# Changing a minibinder against the zinc uptake regulator ZUR

The target was the zinc uptake regulation protein ZUR from Myxococcota.

Target sequence: MVAVSQPGKPLTLDEMRAILRAKGLRATTSRVAVLEHLLQATTPVSHAELAAELGPRGWDRATLYRNLIDLTEVGLVRRADVGDHVWRFELLKEGPRHRTDEHPHFVCDECGDIQCLPDESIQIKAARGAPRSLRRRGVQIQLKGRCDRCIGP

Starting binder: GHFFPFNFDFYLTPEERRIVERALERARRMGRASAAEQAEVLEEAARETGNPRARRILYFMAWILRARAQ

All structures and binding outcomes here were computed, and none was measured.

## Step 1: F10->Y and Y11->M

The predicted binding call for F10->Y with Y11->M was a large loss. In the parent, the best design so far, the binder's loop residue F10 lay against target G8, K9 and P10. Binder Y11 touched target P10, L11, L39 and Q40 and hydrogen-bonded to E36 and the L11 backbone. Methionine lacks the ring and hydroxyl, but the variant had no reliable pose to show which change mattered.

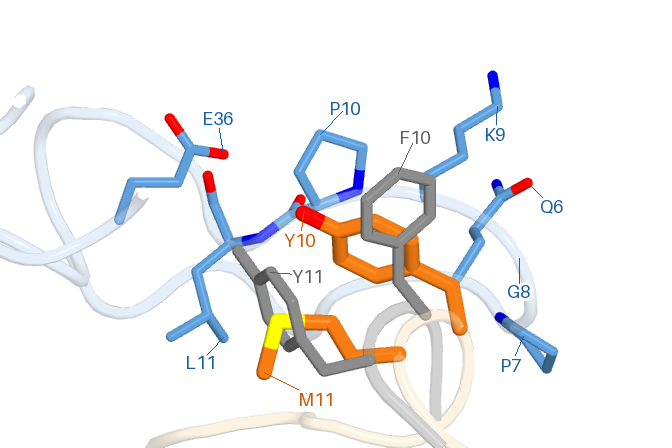
Y11->M and F10->Y near target P10, L11 and E36, with old side chains gray, new ones orange and target residues blue. The close-ups each come from a single predicted structure, whose polar contacts are dashed; the description keeps to bonds found in a majority of the models.

## Step 2: F10->W and Y59->K

When it came to F10->W with Y59->K, predicted binding got much worse. Tryptophan enlarged the loop's ring, while lysine removed the helix 3 ring that had rested on target K93, E94 and G95. Either could have upset the fit.

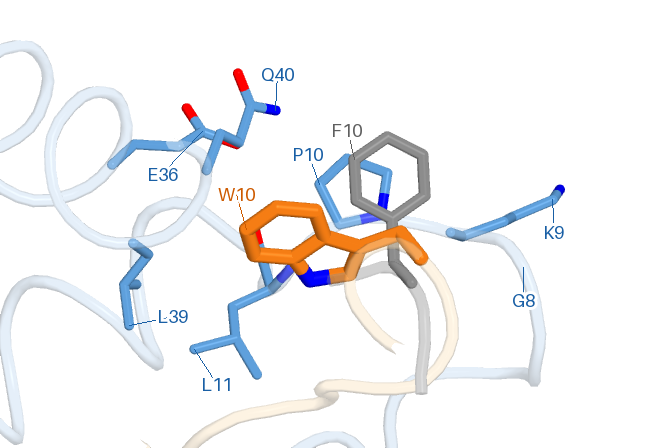
F10->W beside target G8, K9 and P10.

## Step 3: F10->S and R47->I

The computed verdict on F10->S with R47->I was sharply reduced binding. Binder R47, in helix 2, had no lasting target contact. That made the ring lost from target G8 to P10 the likelier cause, though an effect on the binder's fold remained possible.

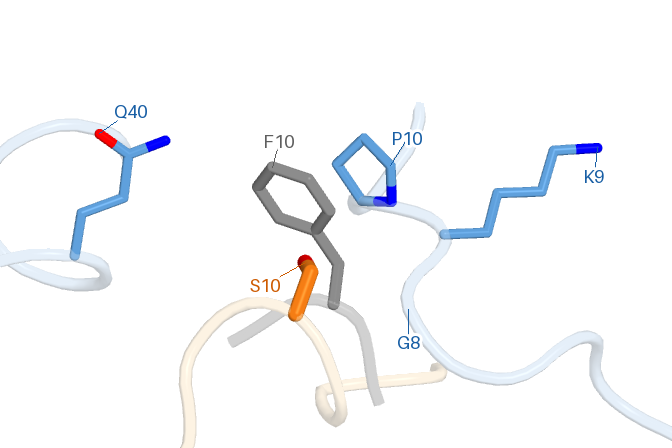
F10->S beside target G8, K9 and P10.

## Step 4: P5->E and Y11->D

With P5->E and Y11->D on the binder, predicted affinity fell far below the parent's. Both added negative charge near acidic target residues: binder P5 had grazed E15, and Y11 had bonded to E36. Repulsion was plausible, as was lost packing.

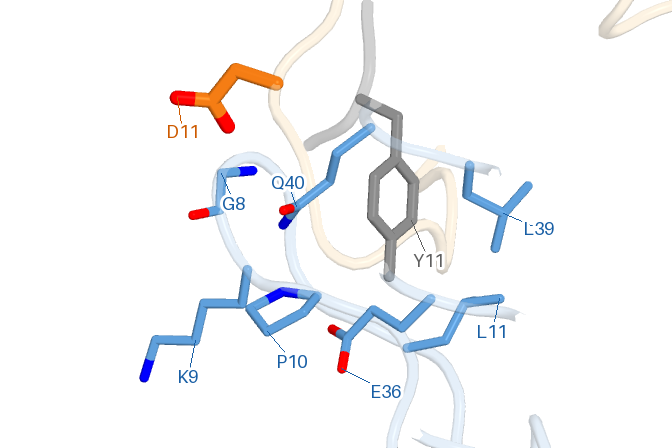
Y11->D near target L11, E36 and L39.

## Step 5: D9->N and R53->H

For D9->N with R53->H, the computation gave tighter binding. In the binder's loop, D9 had only brushed target P7 and G8, whereas neutral N9 settled against P7. In helix 3, H53 kept arginine's hydrogen bond to the target L39 backbone and its contact with T42, lost the bond to A41, and touched Q40. Binder Y11 also gained packing against target E36.

A compact ring may have suited this site better than a long, flexible chain, though the credit belonged to the pair. This design became the parent.

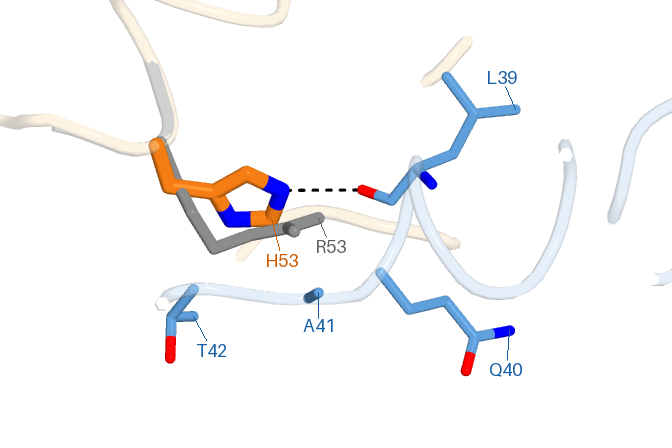
R53->H beside target L39, Q40, A41 and T42.

## Step 6: F10->V and Y11->P

The call for F10->V with Y11->P was a heavy loss in predicted binding. Binder F10 had packed against target K9 and P10, its backbone bonded to that of P7. Both rings were now gone, and proline, which restricts the backbone and cannot donate a hydrogen bond, may have distorted the loop.

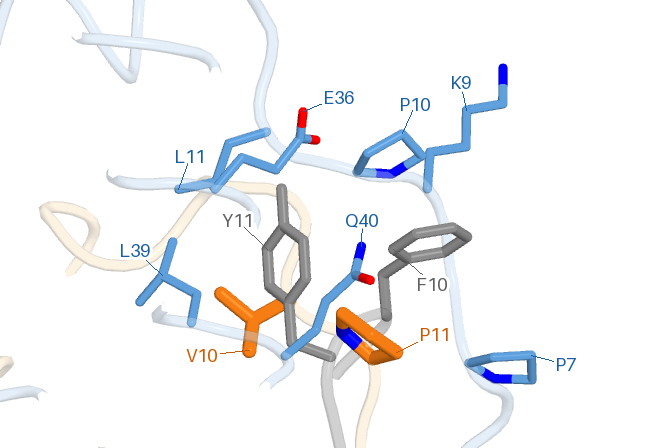
Y11->P and F10->V near target P7, P10, L11 and E36.

## Step 7: N51->D and R56->K

As for N51->D with R56->K, modelled binding got far worse. Binder R56, in helix 3, had bonded to the backbone of target A41 and T42, formed a salt bridge with E90 and leaned on L91 and K93. Lysine kept the charge but has different bonding geometry. The binder's loop residue N51 had no consistent target contact, yet its new charge could not be excluded as the cause.

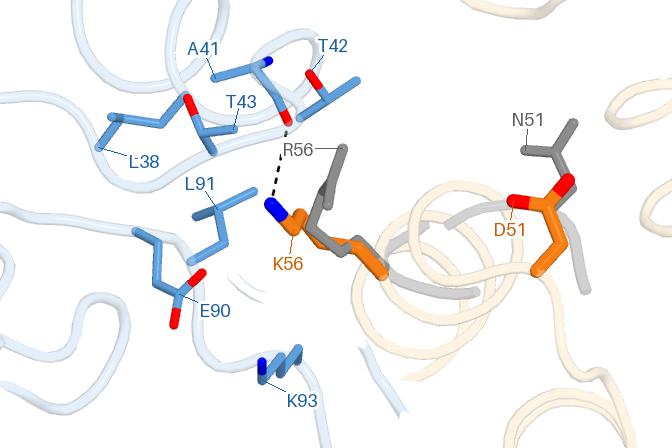
R56->K and N51->D with target A41, T42, E90 and L91.

## Step 8: F10->V

The verdict on F10->V alone was greatly reduced predicted binding. This change was therefore damaging even without the proline of step 6. Valine is hydrophobic but short and branched, and probably could not cover target K9 and P10 as the flat ring had.

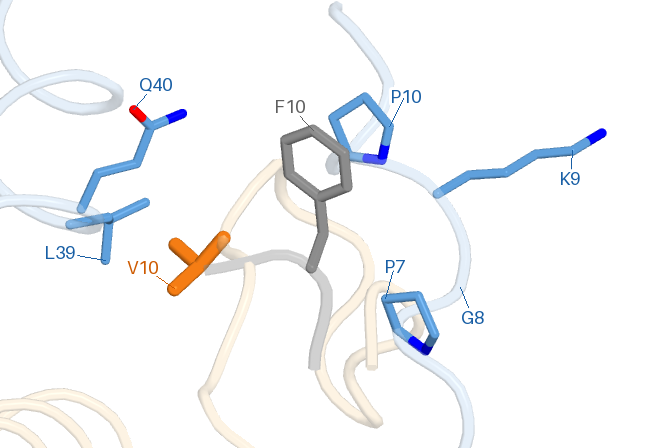
F10->V beside target P7, K9 and P10.

## Step 9: P5->E

With only P5->E on the binder, computed affinity dropped steeply relative to the parent. The proline's faint contact with target E15 did not explain so large an effect. It may have held the binder's loop in shape, or glutamate may have been repelled by E15.

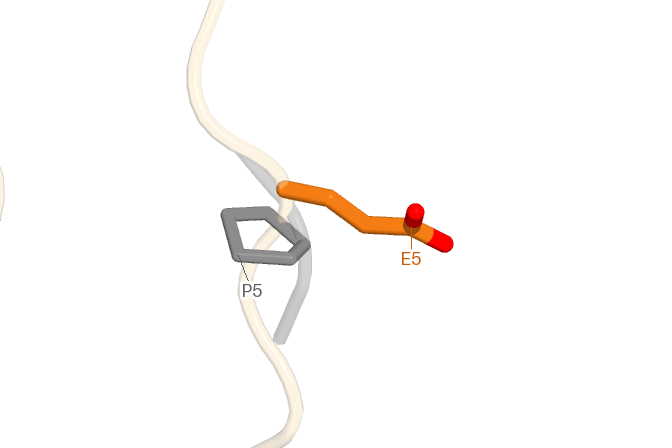
P5->E, with no target residue close enough to be drawn.

## Step 10: Y11->K and W63->L

Much weaker binding was computed for Y11->K with W63->L. Lysine took away the binder tyrosine's ring, while leucine shrank the helix 3 residue lying against target K23 and P96. With no trustworthy pose, the two effects could not be separated.

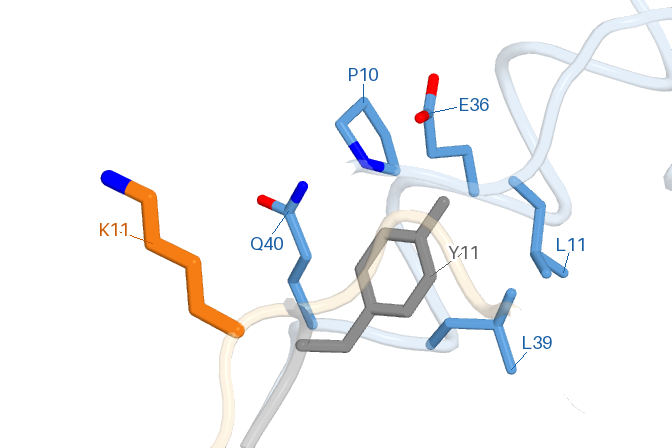
Y11->K near target L11, E36 and L39.

## Step 11: H53->N

The predicted call for H53->N was a major loss. Binder H53 had bonded to the target L39 backbone and packed against Q40 and T42. Asparagine can also donate hydrogen bonds, but it is smaller than either histidine or the original arginine, so it may have lacked the reach or bulk.

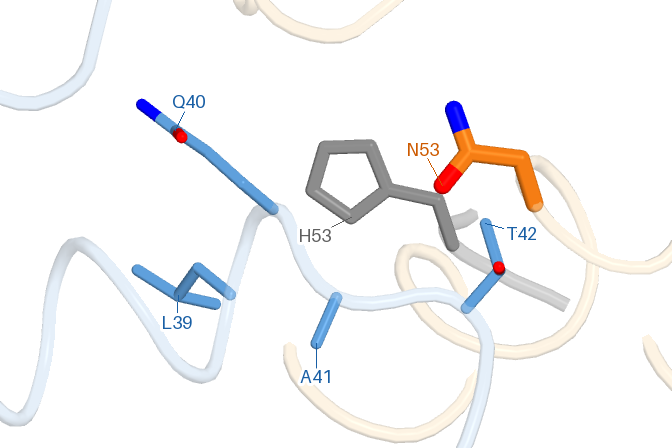
H53->N beside target L39, Q40 and T42.

## Step 12: F8->G

When it came to F8->G, expected binding worsened greatly. This ring in the binder's loop had sat against target L11 and L39. Glycine presumably left those leucines uncovered and made the loop floppier too.

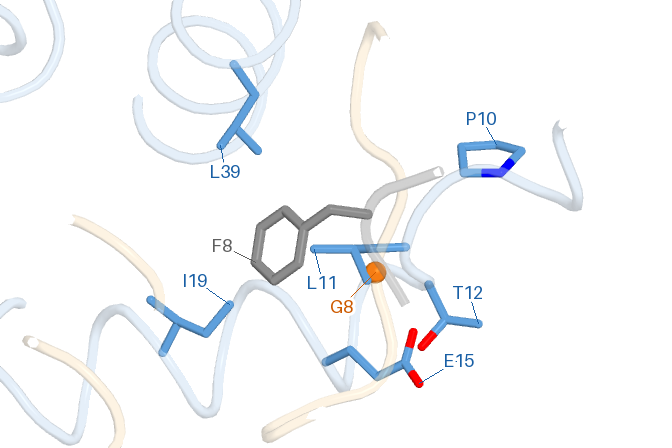
F8->G near target L11, I19 and L39.

## Step 13: Y11->F and R56->Q

The modelled verdict on Y11->F with R56->Q was severely reduced binding. Phenylalanine kept the ring but lacked the hydroxyl suited to bonding with target E36, and neutral glutamine could not form a salt bridge with target E90. This step alone could not tell them apart.

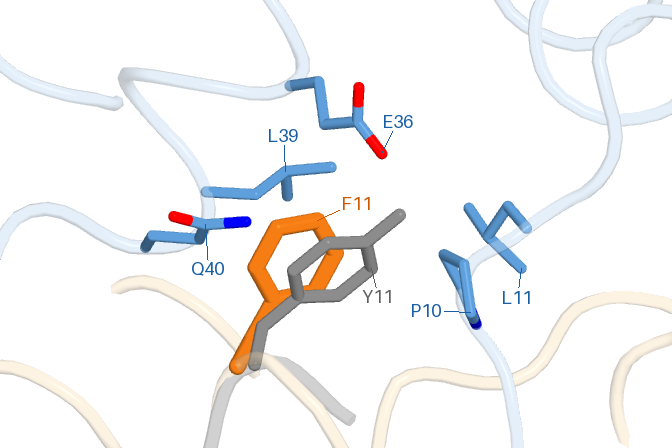
Y11->F near target L11, E36 and L39.

## Step 14: Y11->K

With Y11->K alone on the binder, predicted affinity decreased drastically. Lysine might in principle have paired with target E36, but that apparently could not replace a ring nestled among target P10, L11, L39 and Q40.

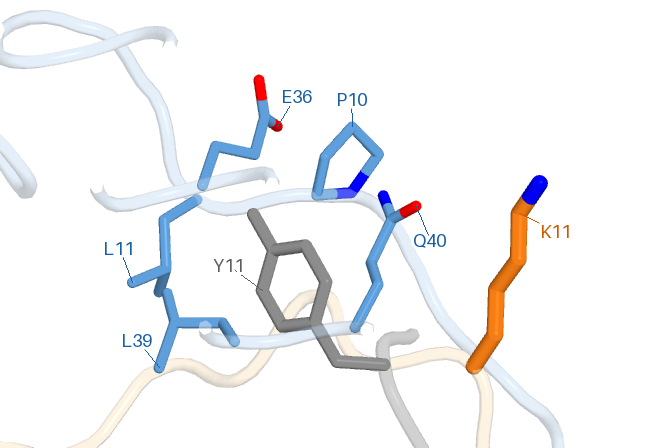
Y11->K among target P10, L11, E36, L39 and Q40.

## Step 15: N9->S and Y59->R

The computation for N9->S with Y59->R gave far weaker binding. Serine shortened the binder side chain touching target P7. Arginine replaced the ring on target K93 to G95, and K93 may have repelled it. Neither change was tested alone.

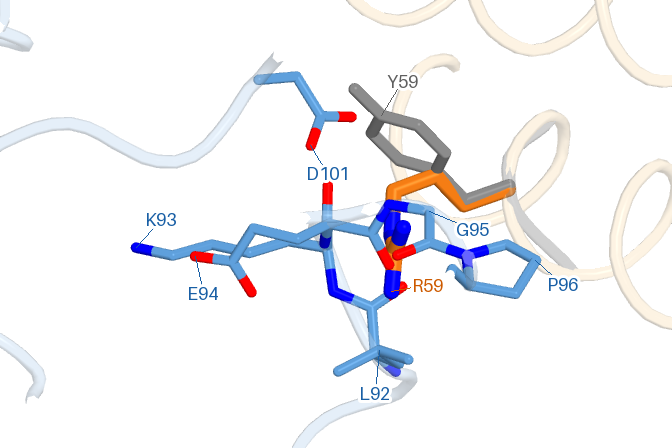
Y59->R beside target K93, E94 and G95.

## Step 16: Y11->K and Y59->D

The binding call for Y11->K with Y59->D was a large predicted loss. Y11->K had done as much by itself, so this said little about placing aspartate beside target K93 and E94.

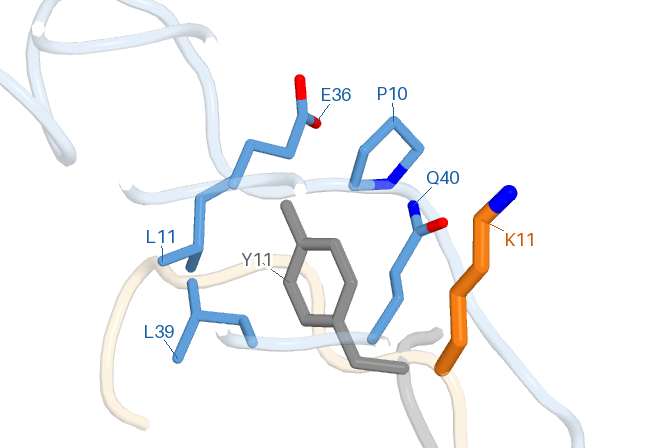
Y11->K near target P10, E36 and Q40.

## Step 17: R55->K and R56->Q

As for R55->K with R56->Q, predicted binding got much better. In helix 3, binder K55 only skimmed target K93, as arginine had. Q56 gave up the bonds to target A41 and T42 and the salt bridge. Instead it hydrogen-bonded to E90 and the L91 backbone, still packing against L91 and K93.

An amide both donates and accepts hydrogen bonds, which may suit this target strand, and it removed a positive charge near K93. The result cast suspicion on Y11->F in step 13, although K55 might have been what made glutamine work here. Both changes entered the parent.

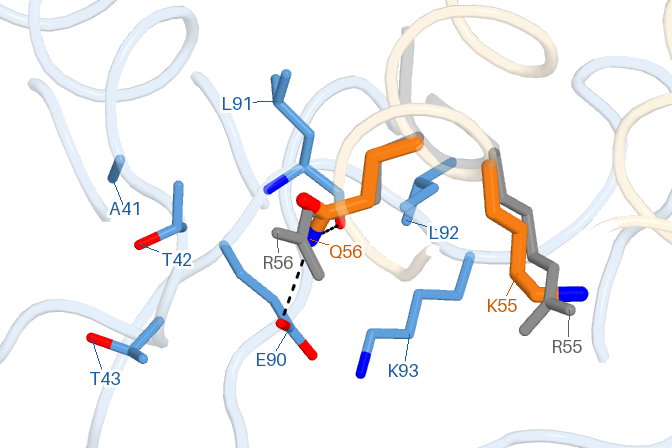
R56->Q and R55->K near target E90, L91 and K93.

## Step 18: W63->Q

The verdict on W63->Q was greatly improved predicted binding. In this parent, binder W63 had lain against target K23 and L76. Glutamine let go of K23, kept L76 and added a hydrogen bond to the G75 backbone. Elsewhere, binder F6 gained contact with target A18, and binder F60 with target L91.

The slimmer, polar side chain may have let the binder seat more snugly while satisfying an exposed backbone group. The change was carried forward.

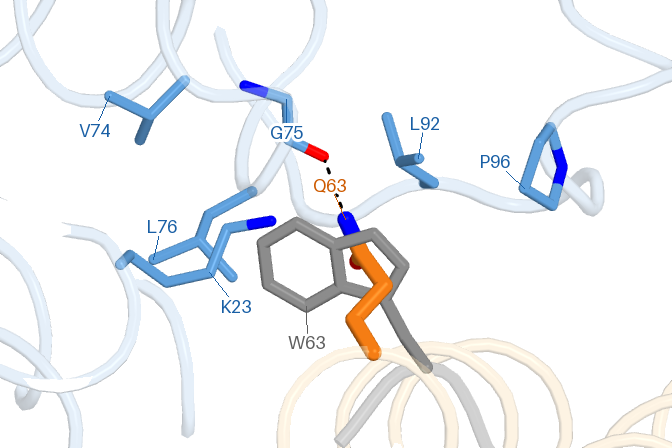
W63->Q near target K23, G75 and L76.

## Step 19: P52->E and F60->R

With P52->E and F60->R on the binder, computed affinity fell far short of the parent's. Both sat in helix 3, where P52 made no stable target contact but F60 filled a hydrophobic patch of target I19, L35, L39, L76 and L91. Burying a charge there was the likelier problem, though it was not isolated.

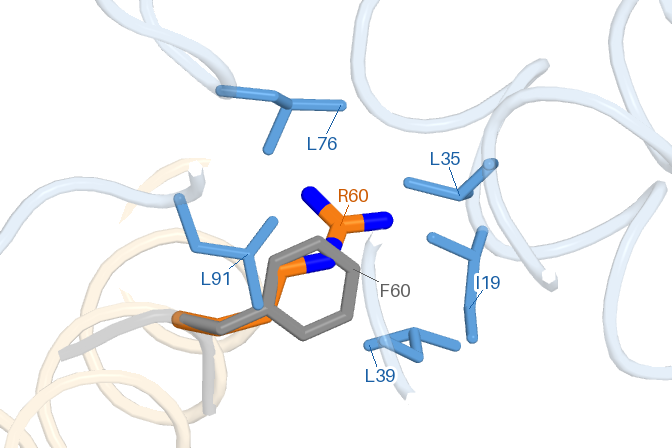
F60->R among target I19, L35, L39, L76 and L91.

## What this target wants

The best design came from step 18 and carried D9->N, R53->H, R55->K, R56->Q and W63->Q. It had a confidently modelled interface and far better predicted binding than the start.

Final binder: GHFFPFNFNFYLTPEERRIVERALERARRMGRASAAEQAEVLEEAARETGNPHAKQILYFMAQILRARAQ

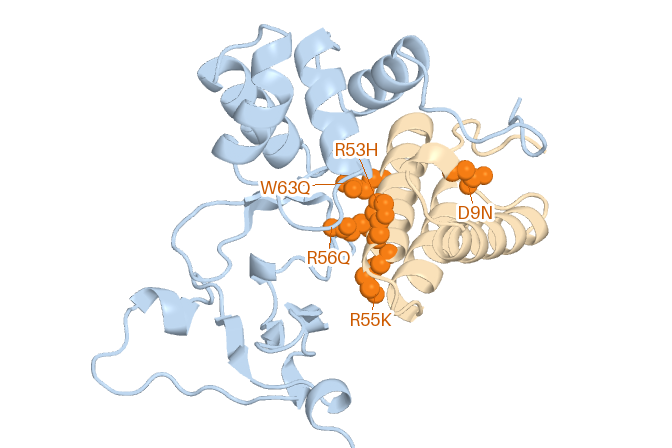
The final complex, with the target pale blue, the binder pale orange and side chains that differ from the start as orange spheres.

The predictions favored an aromatic binder loop: F8 on target L11 and L39, F10 on K9 and P10, and Y11 combining packing with hydrogen bonds to L11 and E36. Binder F6 and I64, never varied, added hydrophobic cover over target I19. In helix 3, the best design kept F60 in the hydrophobic patch and Y59 along target K93 to G95, although neither was changed alone.

Around those rings, the predictions favored polar side chains able to reach the target's backbone: binder H53 to L39, Q56 to L91 and the nearby E90, and Q63 to G75. Only Q63's benefit was shown in isolation, since H53 arrived with N9, and Q56 with K55.

They argued against stripping the rings from binder positions 8, 10 and 11, shortening H53 to asparagine, or replacing P5 with glutamate, and, less directly, against putting a charge at position 60.